# Mutating a minibinder against an ABM domain-containing protein

The starting design is a 90-residue minibinder that lays its second and third helices against an ABM domain-containing protein. All structures and changes in binding described here are computed predictions, unchecked by experiment.

Target: MTDSLNSKTHTADPVVLIKTYTVPSEEADYFTEAYQENARIMSTQPGFIRSRLHRPLADAPETRFVHVAEWSSGTELDRATGNQEWHAALKRLFDDPELHITSEPASYRVVVEFRAS

Starting binder: GPKPTPEFKRQMDKLLDDFEAELNALAAAGAPMFELRERGSVYTAGAYRLYAEAGLPSREFVKLLKAAVPADLEARRRIFDEARRRVAAL

On the binder's second helix, F34, R37, E38 and S41 cover a largely hydrophobic target patch that includes W86, L90 and F94. Binder Y48 rests against target H100, while R59 and K66 reach from the third helix toward the target's acidic loop, D96 to I101. Each mutant is made from the baseline, the best design so far, and compared with it.

## Y to T at position 48

Is Y to T at position 48 a gain, a loss or neutral for binding? A predicted loss. The mutant cannot be placed reliably, perhaps because threonine is too short to replace the ring lying against target H100.

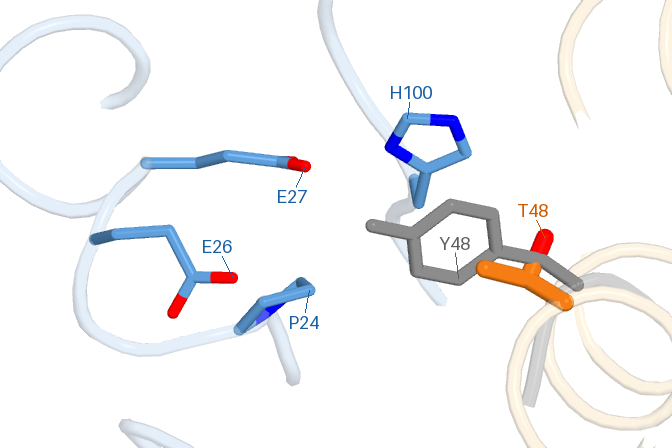
Y to T at position 48 near target P24 and H100, with the old side chain gray, the new one orange and target residues blue. Each close-up shows one of several predicted models, with close polar atoms joined by dashes; the text follows the consensus of the predictions, so the two can differ.

## K to L at position 66

Does K to L at position 66 compromise binding? Yes, severely, the prediction says. Lysine donates a hydrogen bond to the backbone of target F94. Leucine's side chain cannot, which may explain why no dependable complex emerges.

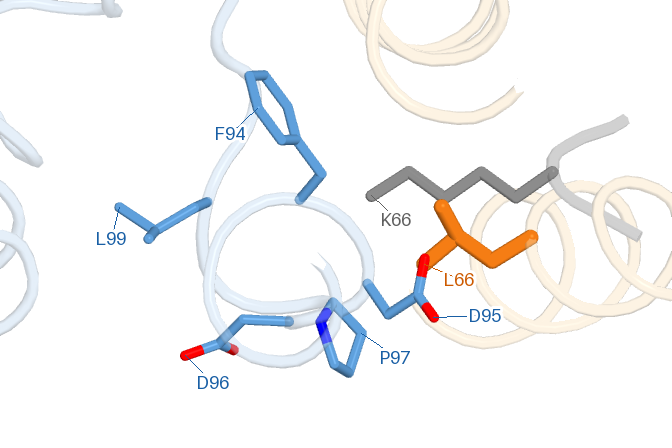
K to L at position 66, near target F94, D95 and D96.

## R to V at position 59

Would R to V at position 59 be a step backward? Yes, predicted binding worsens sharply. Arginine touches target P97 and forms a salt bridge with E98; with valine, the binder's placement becomes uncertain.

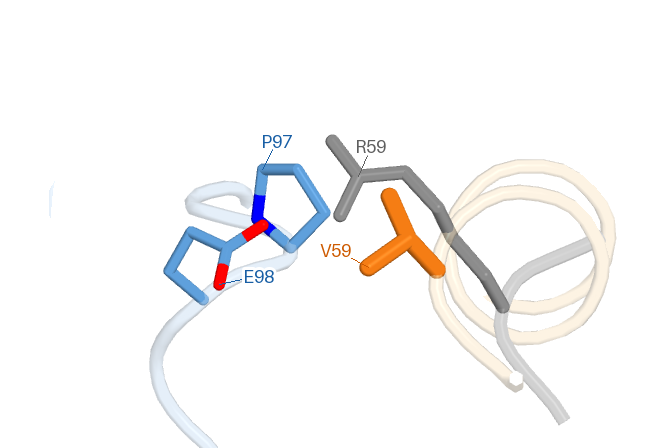
R to V at position 59, beside target P97 and E98.

## R to S at position 59

Is R to S at position 59 a gain, a loss or neutral? About neutral in the prediction, so the baseline stays. Serine makes no lasting target contact, so arginine's salt bridge appears dispensable. Valine's trouble may instead be its branched shape, which suits helices poorly.

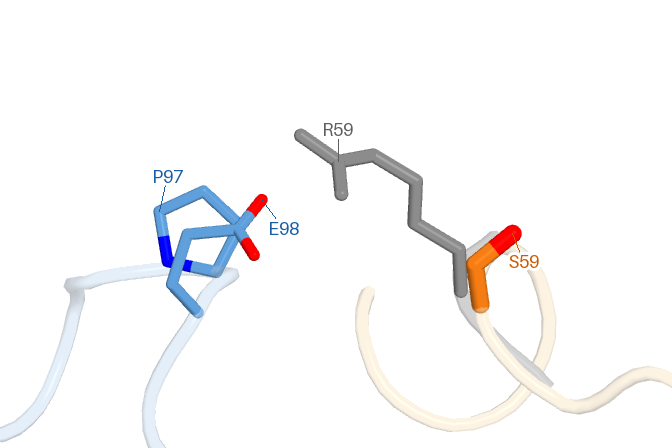
R to S at position 59, beside target P97 and E98.

## V to R at position 42

Does V to R at position 42 compromise binding? No, it is predicted to strengthen it greatly, and this mutant becomes the baseline. Both residues only graze target T102 from the second helix, so the contacts do not explain the gain.

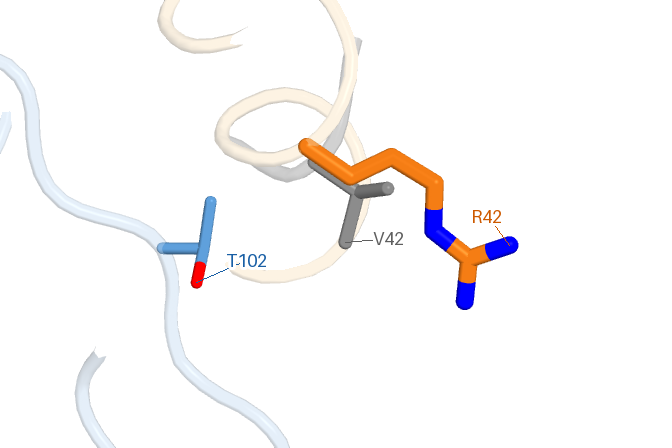
V to R at position 42, beside target T102.

## M to L at position 33, R to Y at 37, Y to W at 48

Would M to L at position 33, R to Y at 37 and Y to W at 48 together be a step backward? No, a predicted step forward, and all three join the baseline.

Position 33 has no consistent target contact either way. Binder Y37 keeps arginine's packing against target K91 and F94, giving up a salt bridge to D95 but removing a positive charge beside the positive K91. Binder W48 retains contact with target P24 and H100 and adds a hydrogen bond to H100. Less repulsion and the new bond could each help, but no single mutation can take the credit.

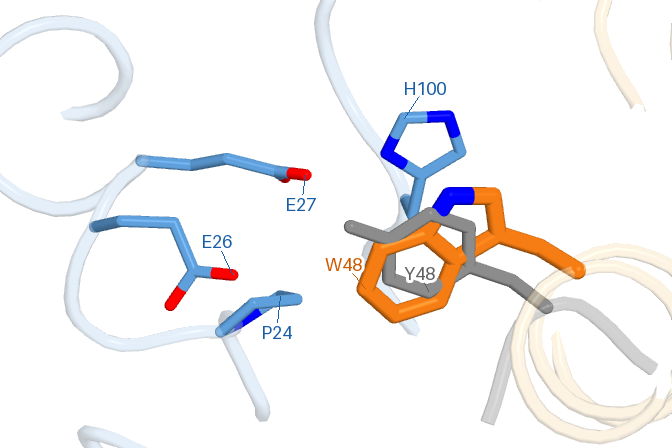
Y to W at position 48, near target P24 and H100.

## Y to G at position 37, R to A at 59, K to Y at 66

Do Y to G at position 37, R to A at 59 and K to Y at 66 amount to a gain, a loss or neither? A large predicted loss, with no trustworthy binding arrangement. The replaced side chains supply packing against target K91 and F94, the salt bridge to E98, and hydrogen bonds to the F94 and D96 backbone. Their shares of the loss cannot be separated here.

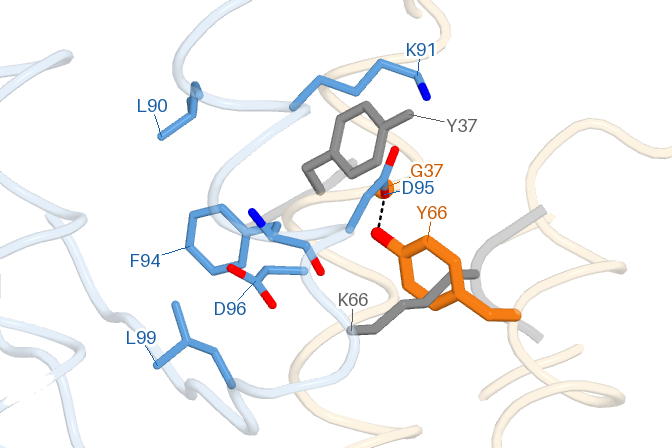
K to Y at position 66 and Y to G at 37, around target K91, F94 and D96.

## F to I at position 34

Does F to I at position 34 compromise binding? Yes, predicted binding weakens. Phenylalanine spans target T81, W86 and L90, whereas the smaller isoleucine reaches only L90. New links from binder R42 to target E104 and binder K66 to target L99 apparently fail to compensate.

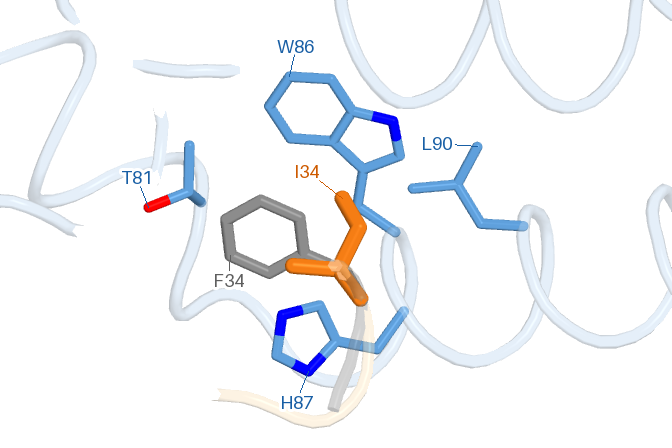
F to I at position 34, near target T81, W86 and L90.

## Y to A at position 37

Would Y to A at position 37 set the binder back? Yes, a long way, by prediction. The ring lies against target K91 and F94, while alanine's methyl hardly reaches F94. Neighboring contacts also rearrange, with binder F34 exchanging target W86 for H87 and binder S41 losing its bond to target S103.

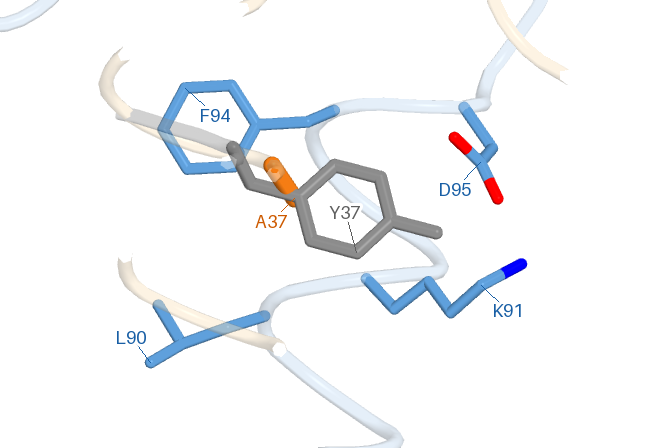
Y to A at position 37, near target K91 and F94.

## Y to Q at position 37

Is Y to Q at position 37 a gain, a loss or neutral? A large computed loss. Glutamine reaches target F94 but loses K91. Together with alanine, this suggests that the site favors a broad ring able to cover both.

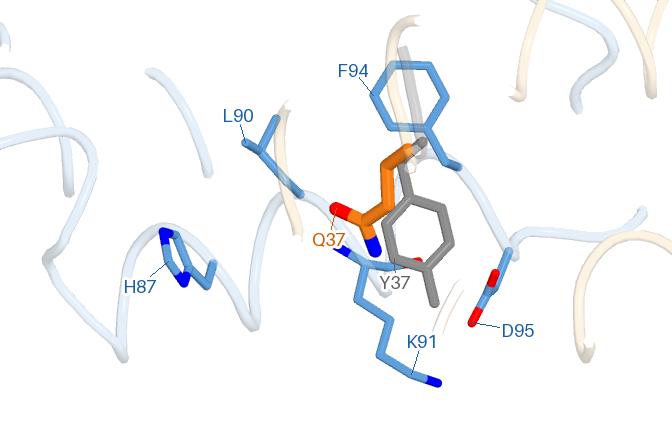
Y to Q at position 37, near target K91 and F94.

## K to R at position 66

Does K to R at position 66 compromise binding? It doesn't; modelled binding strengthens, and R66 enters the baseline. Lysine hydrogen-bonds to the target backbone at F94 and D96, and arginine extends this network to D95 and L99. Its forked tip donates hydrogen bonds in several directions, which probably suits the carbonyls exposed where the target helix ends.

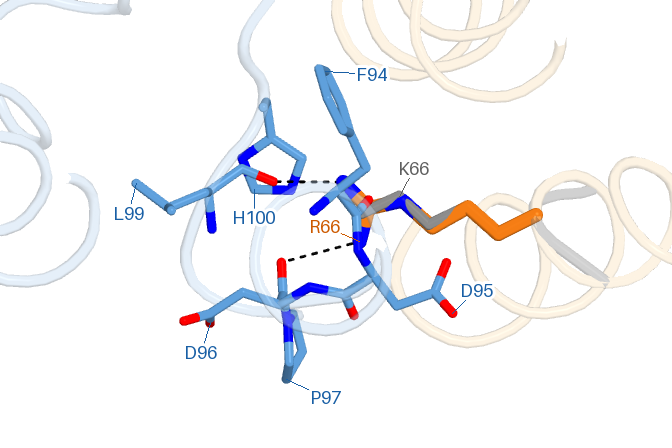
K to R at position 66, near target F94, D95, D96 and L99.

## G to A at position 40, W to Y at 48, R to K at 66

Would G to A at position 40, W to Y at 48 and R to K at 66 be a step backward? Yes, predicted binding worsens greatly. Binder Y48 loses target P24 and the hydrogen bond to H100, while binder K66 loses the bond to target D95. Neither residue at position 40 steadily engages the target.

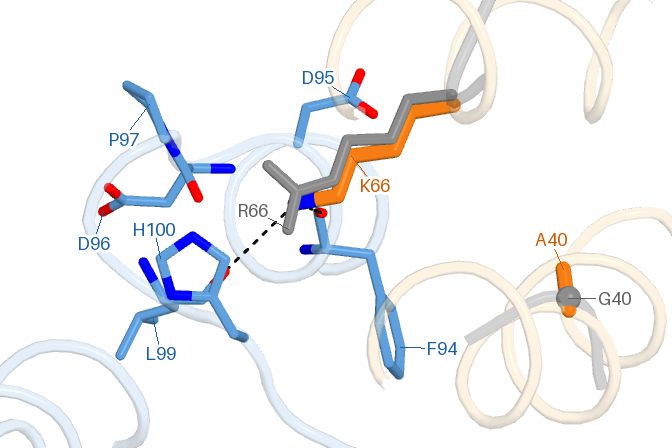
R to K at position 66 and G to A at 40, with target F94, D95 and L99.

## K to R at position 3, W to Y at 48, R to K at 66

Do K to R at position 3, W to Y at 48 and R to K at 66 bring a gain, a loss or neither? A predicted loss. Position 3, in a binder loop, makes no stable target contact, and the reversions again cost the target P24 contact and the bonds to H100 and D95. The milder drop hints that A40 adds harm in the previous mutant, though neither mutant isolates it.

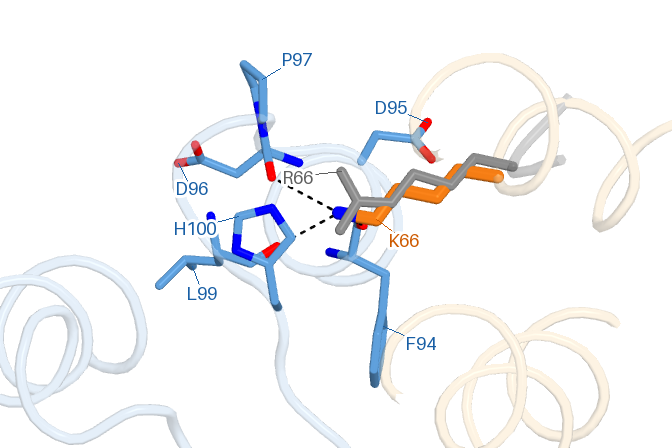
R to K at position 66, near target F94, D95 and L99.

## S to H at position 41

Does S to H at position 41 compromise binding? Yes, binding is expected to suffer. Histidine still meets target F94 and adds I101 and T102, but forfeits serine's hydrogen bond to the S103 backbone. A small hydroxyl seems to suit this target strand better than extra bulk.

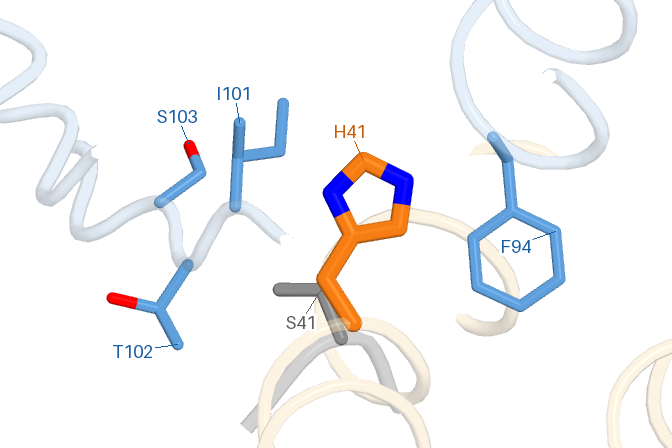
S to H at position 41, near target F94, I101, T102 and S103.

## F to L at position 34

Would F to L at position 34 be a step backward? Yes, computed binding worsens. Like isoleucine, leucine keeps target L90 but loses T81 and W86. Being hydrophobic is apparently not enough without the ring's reach.

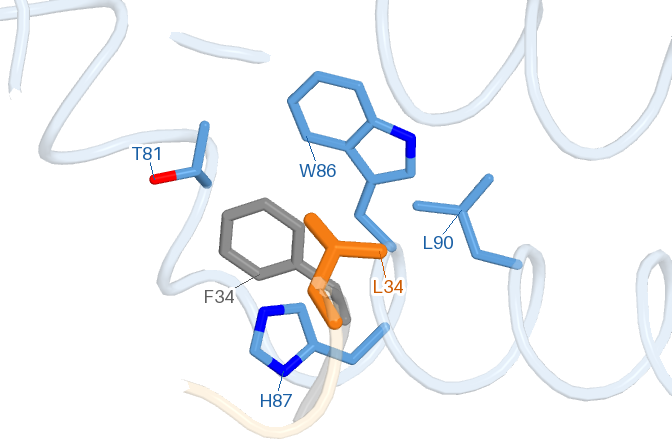
F to L at position 34, near target T81, W86 and L90.

## R to Y at position 66

Is R to Y at position 66 a gain, a loss or neutral? A large predicted loss. Arginine's network of backbone bonds disappears, and the binder shifts, with tyrosine touching target F94 and bonding to S103. Binder R59 also parts from target E98. A lone hydroxyl probably cannot hold the loop as arginine does.

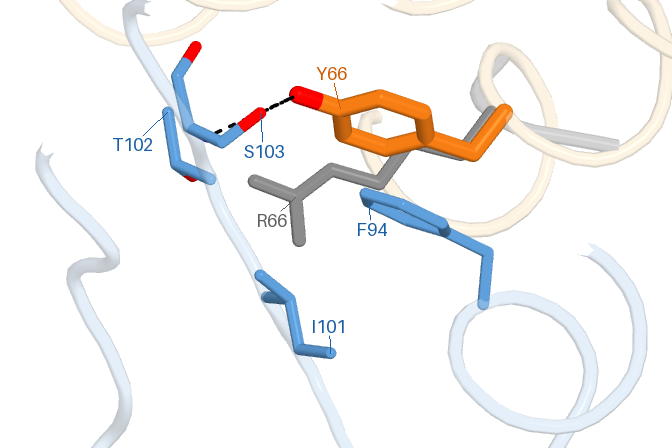
R to Y at position 66, with the old binder laid onto the new pose near target F94 and S103.

## E to M at position 38

Does E to M at position 38 compromise binding? Yes, according to the prediction. Methionine nestles among target K19, L90, F94 and P105 but cannot form glutamate's salt bridge with K19. That charge pair seems worth more than the added packing.

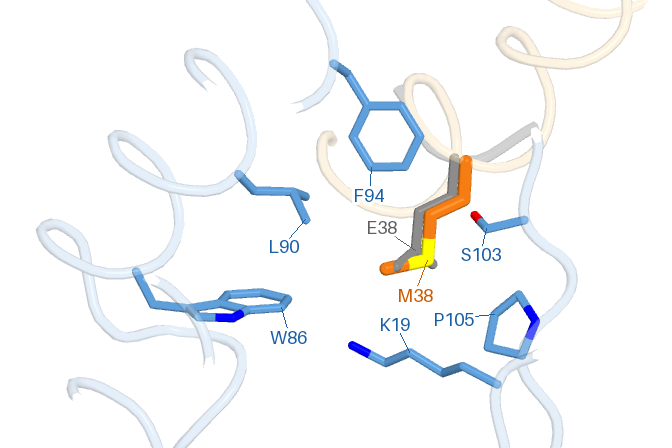
E to M at position 38, near target K19, L90, F94 and P105.

## The resulting design and what the target favors

The best design carries L33, Y37, R42, W48 and R66. It has a confidently modelled interface and is predicted to bind far better than the start.

Final binder: GPKPTPEFKRQMDKLLDDFEAELNALAAAGAPLFELYERGSRYTAGAWRLYAEAGLPSREFVKLLRAAVPADLEARRRIFDEARRRVAAL

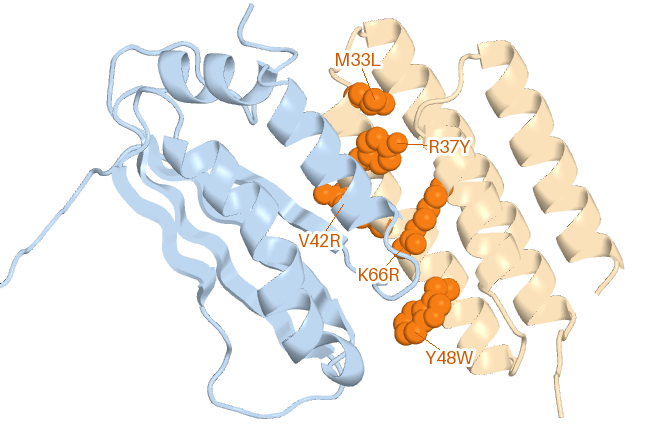
The final complex, with the target pale blue, the binder pale orange and side chains that differ from the start as orange spheres.

The predictions favor aromatic rings on the binder's second helix: F34 across target T81, W86 and L90, Y37 over target K91 and F94, and a ring at 48 beside target H100, probably tryptophan, although it is never tested alone. They also favor well-placed polar groups, with binder E38 pairing with target K19, a small S41 bonding to the target strand, and R66 gripping the backbone in and just before the acidic loop. Arginine at binder position 42 is strongly favored for reasons the contacts leave open, while position 59 tolerates serine.

By the same predictions, the things to avoid are smaller, nonaromatic residues at 34, 37 and 48, losing the charge at 38, bulk at 41, valine at 59, and leucine or tyrosine at 66.